The target was a DUF2218 domain-containing protein.

Target sequence: MPLSRAEIATPSGERLMSRLCQHWAHKFDVEQSEQQATITFEAGTCLMYAEPERLLVSIETLEEEHLDQLEGVVESHLVRMAKDEPLEIVWEN

Starting nanobody binder, numbered sequentially along the chain: EVQLVESGGGLVQAGESLRLSCAASGSISSMTMVGWYRQPPGKQREGVAAIMPKNKIIYAESVKGRFAISKANAKNTVYLQMNSLRPEDTAVYYCKVLRFFQRYWGQGTQVTVSS

All structures and binding effects described here were predicted by computation, and none was measured experimentally.

## Candidate 1: binder position 50

With tryptophan in place of Ala50, the nanobody was likely a far poorer binder than the reference, the best design so far and at this point the starting sequence. The CDR2 alanine had only grazed target Leu62, and the variant could not be placed reliably on the target. There was probably no room for an indole.

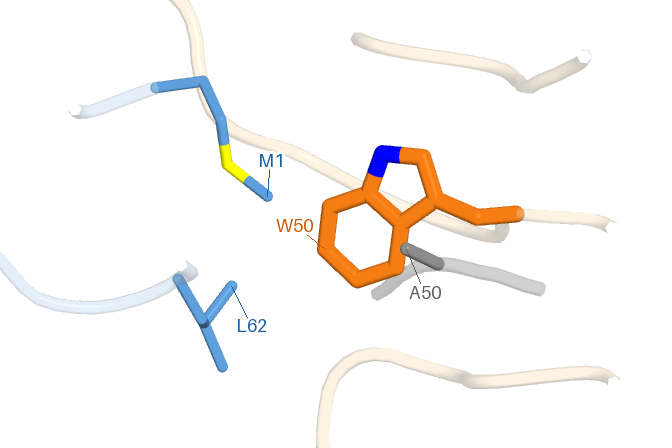
Tryptophan in place of binder Ala50 near target Met1 and Leu62, with the old side chain gray, the new one orange and target residues blue. The close-ups each come from a single predicted structure, whose polar contacts are dashed; the description keeps to bonds found in a majority of the models.

## Candidate 2: binder position 32

Tyrosine in place of Thr32 gave much weaker predicted binding than the reference. The CDR1 threonine had rested against Leu47 on a target strand, whereas the tyrosine variant had no dependable binding mode. A long, rigid ring presumably fitted badly where a compact side chain had sat.

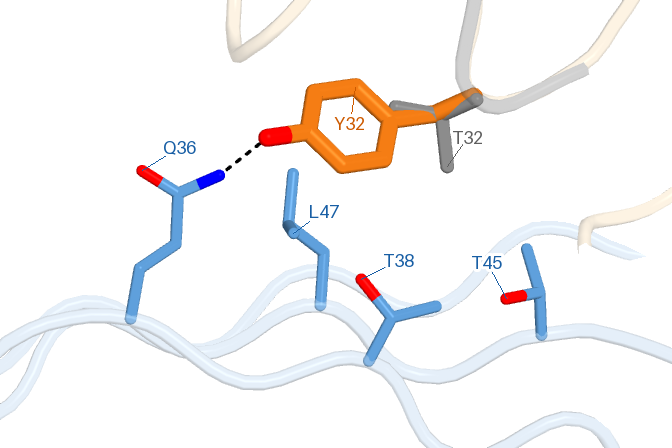
Tyrosine in place of binder Thr32, with target Gln36, Thr38, Thr45 and Leu47.

## Candidate 3: binder position 33

According to the structural model, arginine in place of Met33 sharply decreased binding. This CDR1 methionine had lain just within reach of target Glu60, so a positive charge might have seemed a natural partner. Yet the complex became uncertain, suggesting that the site could not accommodate a guanidinium group.

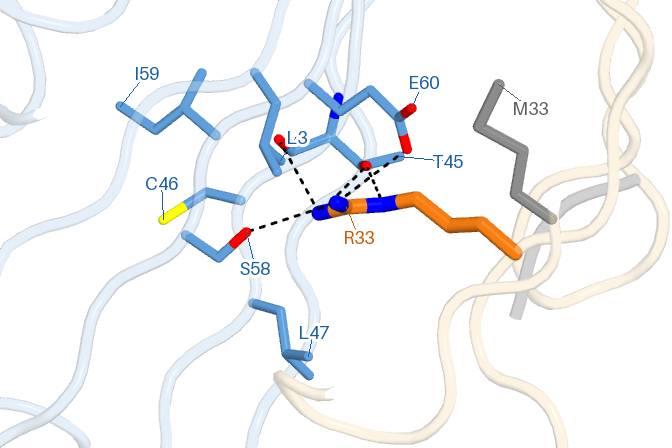
Arginine in place of binder Met33, with target residues including Leu47, Ser58 and Glu60.

## Candidate 4: binder position 59

Introducing tryptophan in place of Tyr59 left predicted binding essentially intact. Both rings at this CDR2 position made only glancing contact with Leu62 and Glu63 in a target loop. The larger aromatic added nothing evident, and the reference kept its tyrosine.

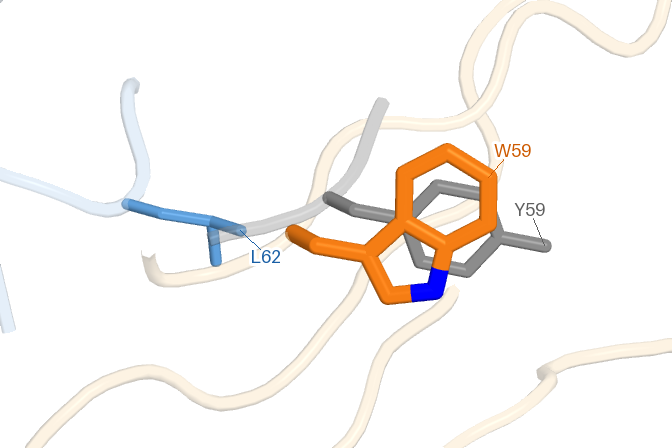
Tryptophan in place of binder Tyr59, beside target Leu62.

## Candidate 5: binder position 98

With arginine in place of Leu98, the design was expected to outbind the reference. The CDR3 leucine had made a nonpolar contact with target Leu47. Arginine instead formed a hydrogen bond to target Ser58 and a salt bridge with Glu60. Its long side chain and broad charged tip seemed well suited to these polar neighbors on one strand, and this candidate became the reference.

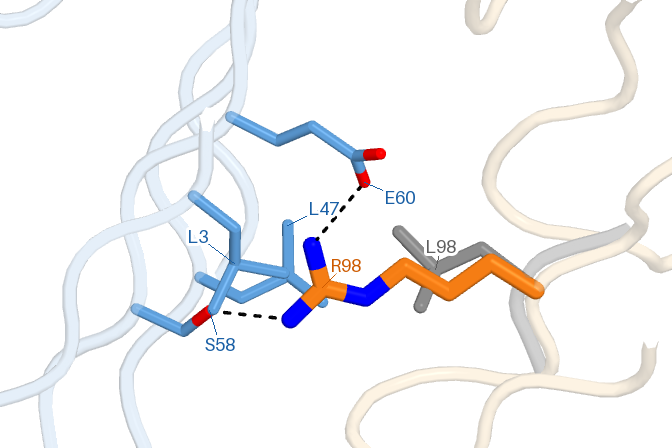
Arginine in place of binder Leu98, with target Leu3, Leu47, Ser58 and Glu60.

## Candidate 6: binder position 32

Isoleucine in place of Thr32 made no real difference to modelled binding. In the new reference, threonine only brushed target Thr38 and Leu47. Isoleucine, also β-branched but more hydrophobic, sat more firmly against Leu47, while binder Phe100 lost contact with target Met48. The two changes may have offset each other, and the reference stood.

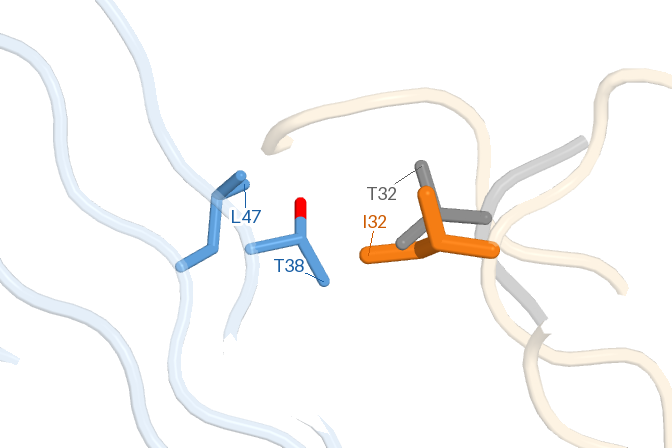
Isoleucine in place of binder Thr32, with target Thr38 and Leu47.

## Candidate 7: binder position 52

Leucine in place of Met52 left the nanobody likely on par with the reference. Either hydrophobic side chain at this CDR2 position lay against target Thr40, Gly44 and Thr45. Binder Lys56 gained a salt bridge with target Glu42, without a clear overall benefit, so methionine stayed.

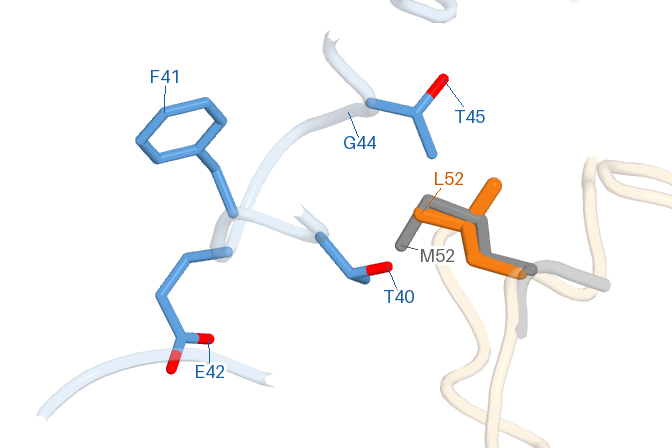
Leucine in place of binder Met52, with target Thr40, Phe41, Glu42, Gly44 and Thr45.

## Candidate 8: binder position 101

Serine in place of Phe101 was computed to bind far more weakly than the reference. The CDR3 phenylalanine had covered target Leu47, Tyr49, Leu56 and Ser58, a largely hydrophobic patch across the strands. With serine, no convincing complex emerged. A small hydroxyl side chain could hardly bury that surface, so the ring was probably a main anchor.

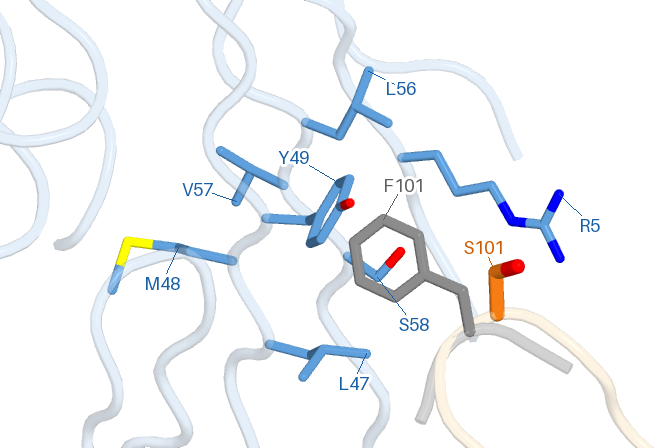
Serine in place of binder Phe101, with target residues including Leu47, Tyr49, Leu56 and Ser58.

## Candidate 9: binder position 98

In the model, lysine in place of Arg98 greatly reduced binding. Arginine had engaged both target Ser58 and Glu60, but the lysine variant's position on the target was unresolved. Charge alone was evidently insufficient, perhaps because a shorter side chain ending in a single amine could not serve both partners.

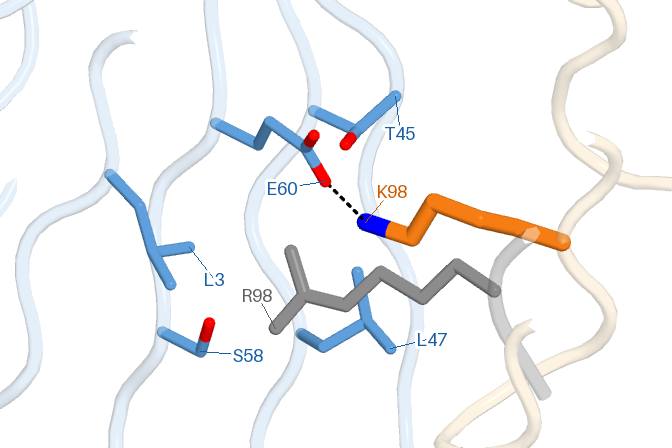
Lysine in place of binder Arg98, with target residues including Leu47, Ser58 and Glu60.

## Candidate 10: binder positions 33 and 59

Introducing glutamine in place of Met33 together with valine in place of Tyr59 lowered predicted binding severely. In the reference, methionine leaned on target Glu60, and tyrosine skimmed Leu62 and Glu63. The double variant yielded no trustworthy arrangement. Either the added polarity at 33 or the missing ring at 59 could have been responsible.

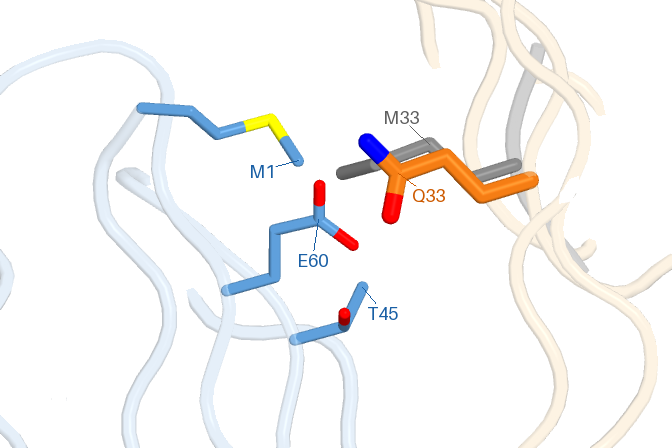
Glutamine in place of binder Met33, with target Met1, Thr45 and Glu60.

## Candidate 11: binder position 59

Carrying leucine in place of Tyr59, the design was expected to fall far short of the reference. Leucine still grazed target Leu62 but no longer Glu63, and binder Glu61 lost its backbone hydrogen bond to Glu63. New contacts from binder Lys56 to target Glu42 and binder Lys96 to target Met1 did not compensate. Since tryptophan had been tolerated, an aromatic ring here may have supported the neighboring binder backbone.

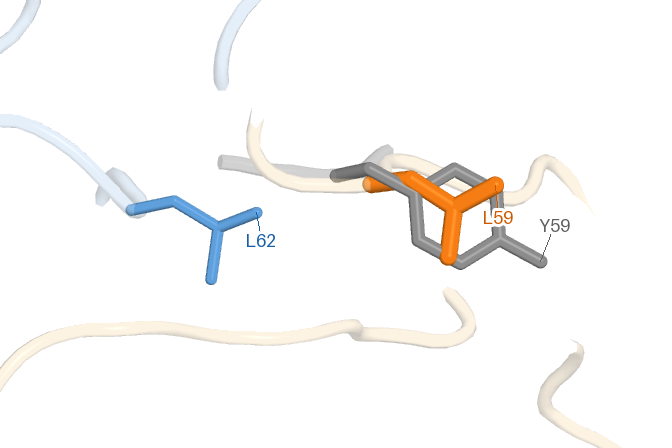
Leucine in place of binder Tyr59, beside target Leu62.

## Candidate 12: binder position 33

Valine in place of Met33 made predicted binding much weaker. Methionine had rested on target Glu60, and with valine the docking became unreliable. Taken with the arginine result, this suggested a need for a side chain that was at once long, flexible and uncharged.

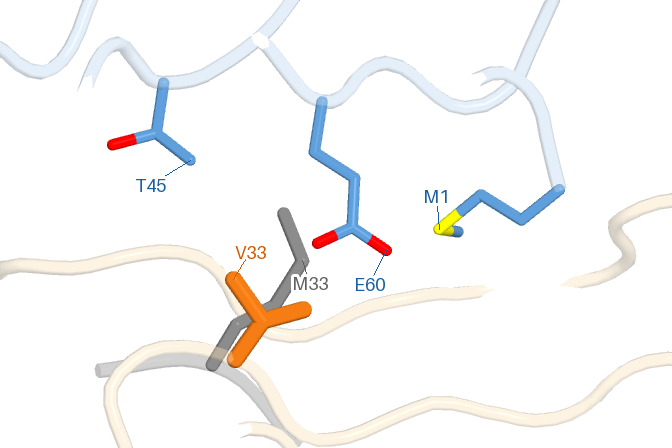
Valine in place of binder Met33, with target Met1, Thr45 and Glu60.

## Candidate 13: binder position 53

With histidine in place of Pro53, the nanobody was likely a much poorer binder than the reference. The CDR2 proline had sat at the fringe of target Asp29, Glu31, Thr38, Thr40 and Thr45. The histidine variant could not be positioned with confidence, and those faint contacts did not explain why. An awkward fit of the imidazole was one possibility.

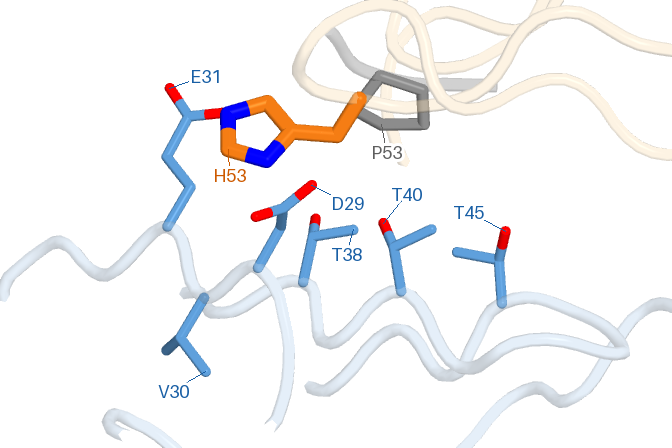
Histidine in place of binder Pro53, with target residues including Asp29, Glu31, Thr38 and Thr40.

## Candidate 14: binder position 54

Threonine in place of Lys54 came out far weaker than the reference in predicted binding. The CDR2 lysine had formed a salt bridge with Asp29 in a target loop, and the variant had no well-defined bound position. Threonine offered neither the charge nor the reach, which plausibly cost CDR2 a tether.

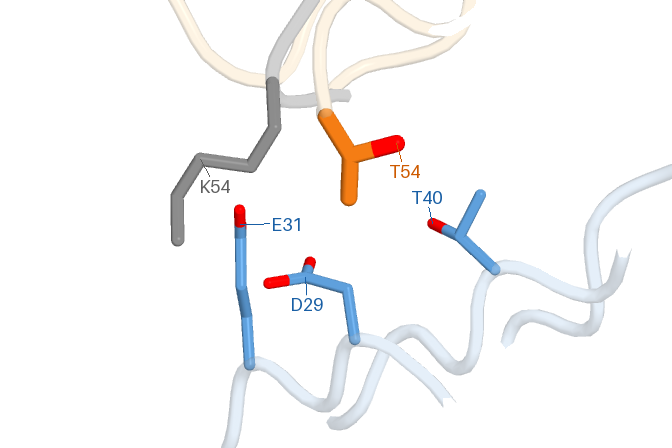
Threonine in place of binder Lys54, laid onto the earlier design's pose, with target Asp29, Glu31 and Thr40.

## Candidate 15: binder position 98

The model indicated that histidine in place of Arg98 decreased binding steeply. No credible complex replaced the one in which arginine bonded to target Ser58 and Glu60. Short and mostly neutral, histidine was a poor mimic of arginine. Still, the original leucine had allowed a complex without those bonds, so their loss was probably only part of the explanation.

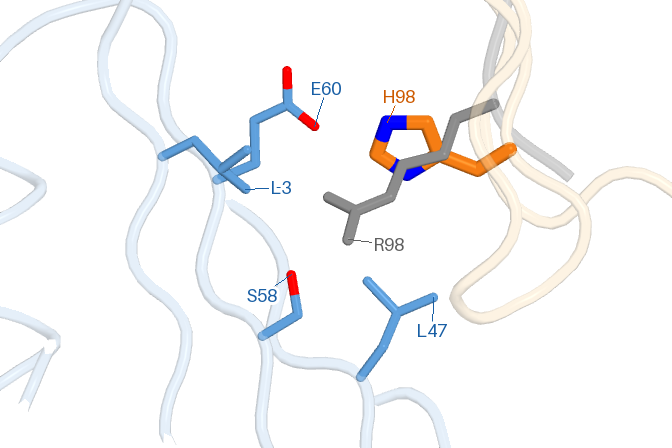
Histidine in place of binder Arg98, with target Leu3, Leu47, Ser58 and Glu60.

## Candidate 16: binder position 103

Introducing tyrosine in place of Arg103 raised predicted binding. This CDR3 arginine had bonded to target Ser58 and Glu60 in the starting design, but no longer did so in the reference, where Arg98 held those partners. It still lay against target Leu3, close to the like charge of target Arg5. Tyrosine kept the Leu3 contact and presumably relieved the repulsion. Although binder Phe100 lost contact with target Met48, this candidate became the reference.

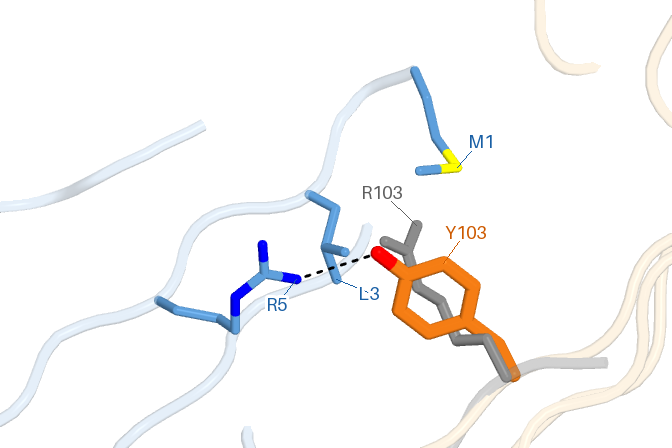
Tyrosine in place of binder Arg103, with target Met1, Leu3 and Arg5.

## Candidate 17: binder positions 32 and 53

With isoleucine in place of Thr32 and arginine in place of Pro53, the design was expected to bind better than the reference. Both old residues had met the target only lightly. Isoleucine now pressed against target Thr38 and Leu47, while arginine lay along Glu31 and formed a salt bridge with it.

Elsewhere, binder Ile58 gained contact with target Ala43 and binder Phe100 regained Met48, while binder Tyr37, Met52 and Phe101 lost contact with target Leu62, Thr45 and Met48, respectively. Isoleucine alone had been neutral on an earlier reference, hinting that the salt bridge mattered, but arginine was never tested alone. Both edits were carried forward.

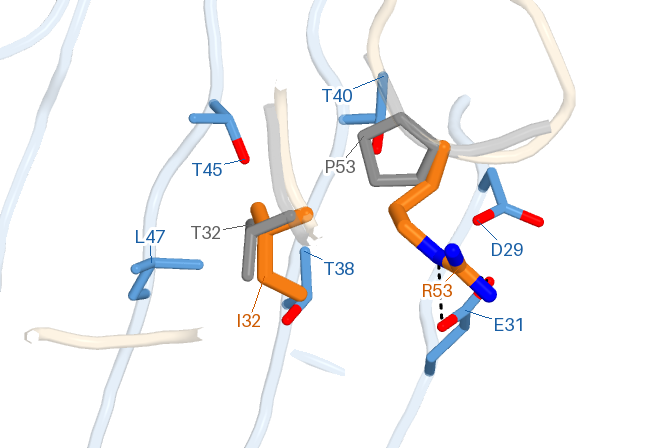
Isoleucine in place of binder Thr32 and arginine in place of binder Pro53, with target residues including Glu31, Thr38 and Leu47.

## Candidate 18: binder position 32

Leucine in place of Ile32 weakened modelled binding greatly, although it too contacted target Thr38 and Leu47. Binder Tyr37 regained target Leu62, but binder Ile58, Phe100 and Phe101 lost their contacts with target Ala43, Met48 and Val57, respectively. Moving the branch point may have shifted the whole interface, consistent with a preference for β-branched threonine or isoleucine over leucine or tyrosine. Isoleucine stayed.

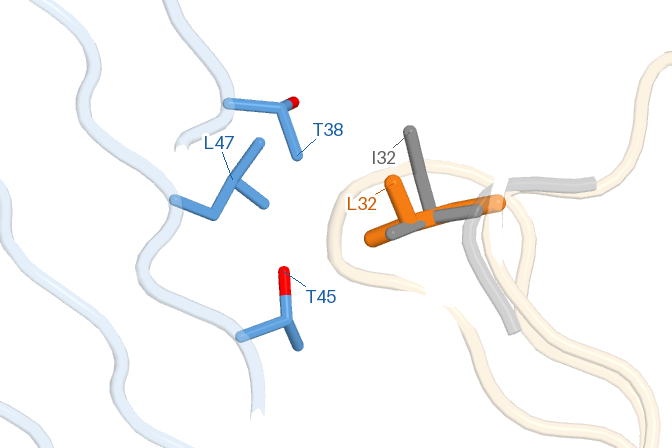
Leucine in place of binder Ile32, with target Thr38, Thr45 and Leu47.

## The final design and what the predictions favored

Candidate 17 was the best overall, carrying Ile32, Arg53, Arg98 and Tyr103. It was predicted to bind far better than the starting nanobody, with a confidently modelled interface.

Final sequence: EVQLVESGGGLVQAGESLRLSCAASGSISSMIMVGWYRQPPGKQREGVAAIMRKNKIIYAESVKGRFAISKANAKNTVYLQMNSLRPEDTAVYYCKVRRFFQYYWGQGTQVTVSS

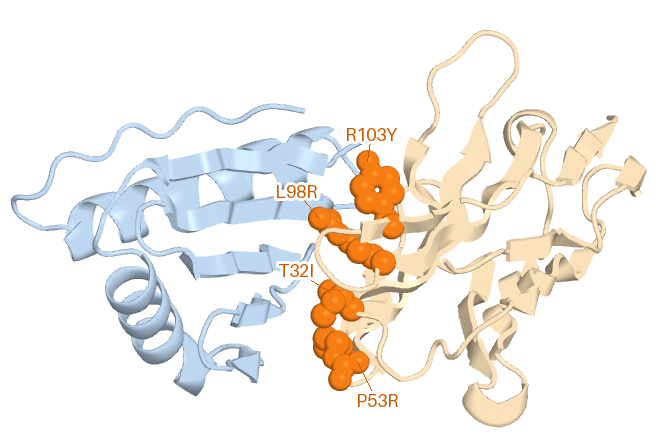
The final complex, with the target pale blue, the binder pale orange and side chains that differ from the start as orange spheres.

The predictions favored hydrophobic cover over the target's strands, with binder Phe100 and Phe101 on the patch around target Leu47 and Tyr49, and a compact β-branched residue at binder position 32. Around this, they favored basic side chains able to reach target acids: Arg98 and Lys96 for Glu60, Lys54 near Asp29, and probably Arg53 for Glu31. Near target Leu3 and Arg5, neutral tyrosine at binder position 103 was preferred to another positive charge.

Among the binder's supporting positions, the models favored methionine at 33, a small residue at 50, methionine or leucine at 52 and an aromatic ring at 59. The changes to avoid were bulky rings at 32 or 50, leucine at 32 or 59, histidine at 53, short polar residues at 54 or 101, and lysine or histidine as stand-ins for Arg98.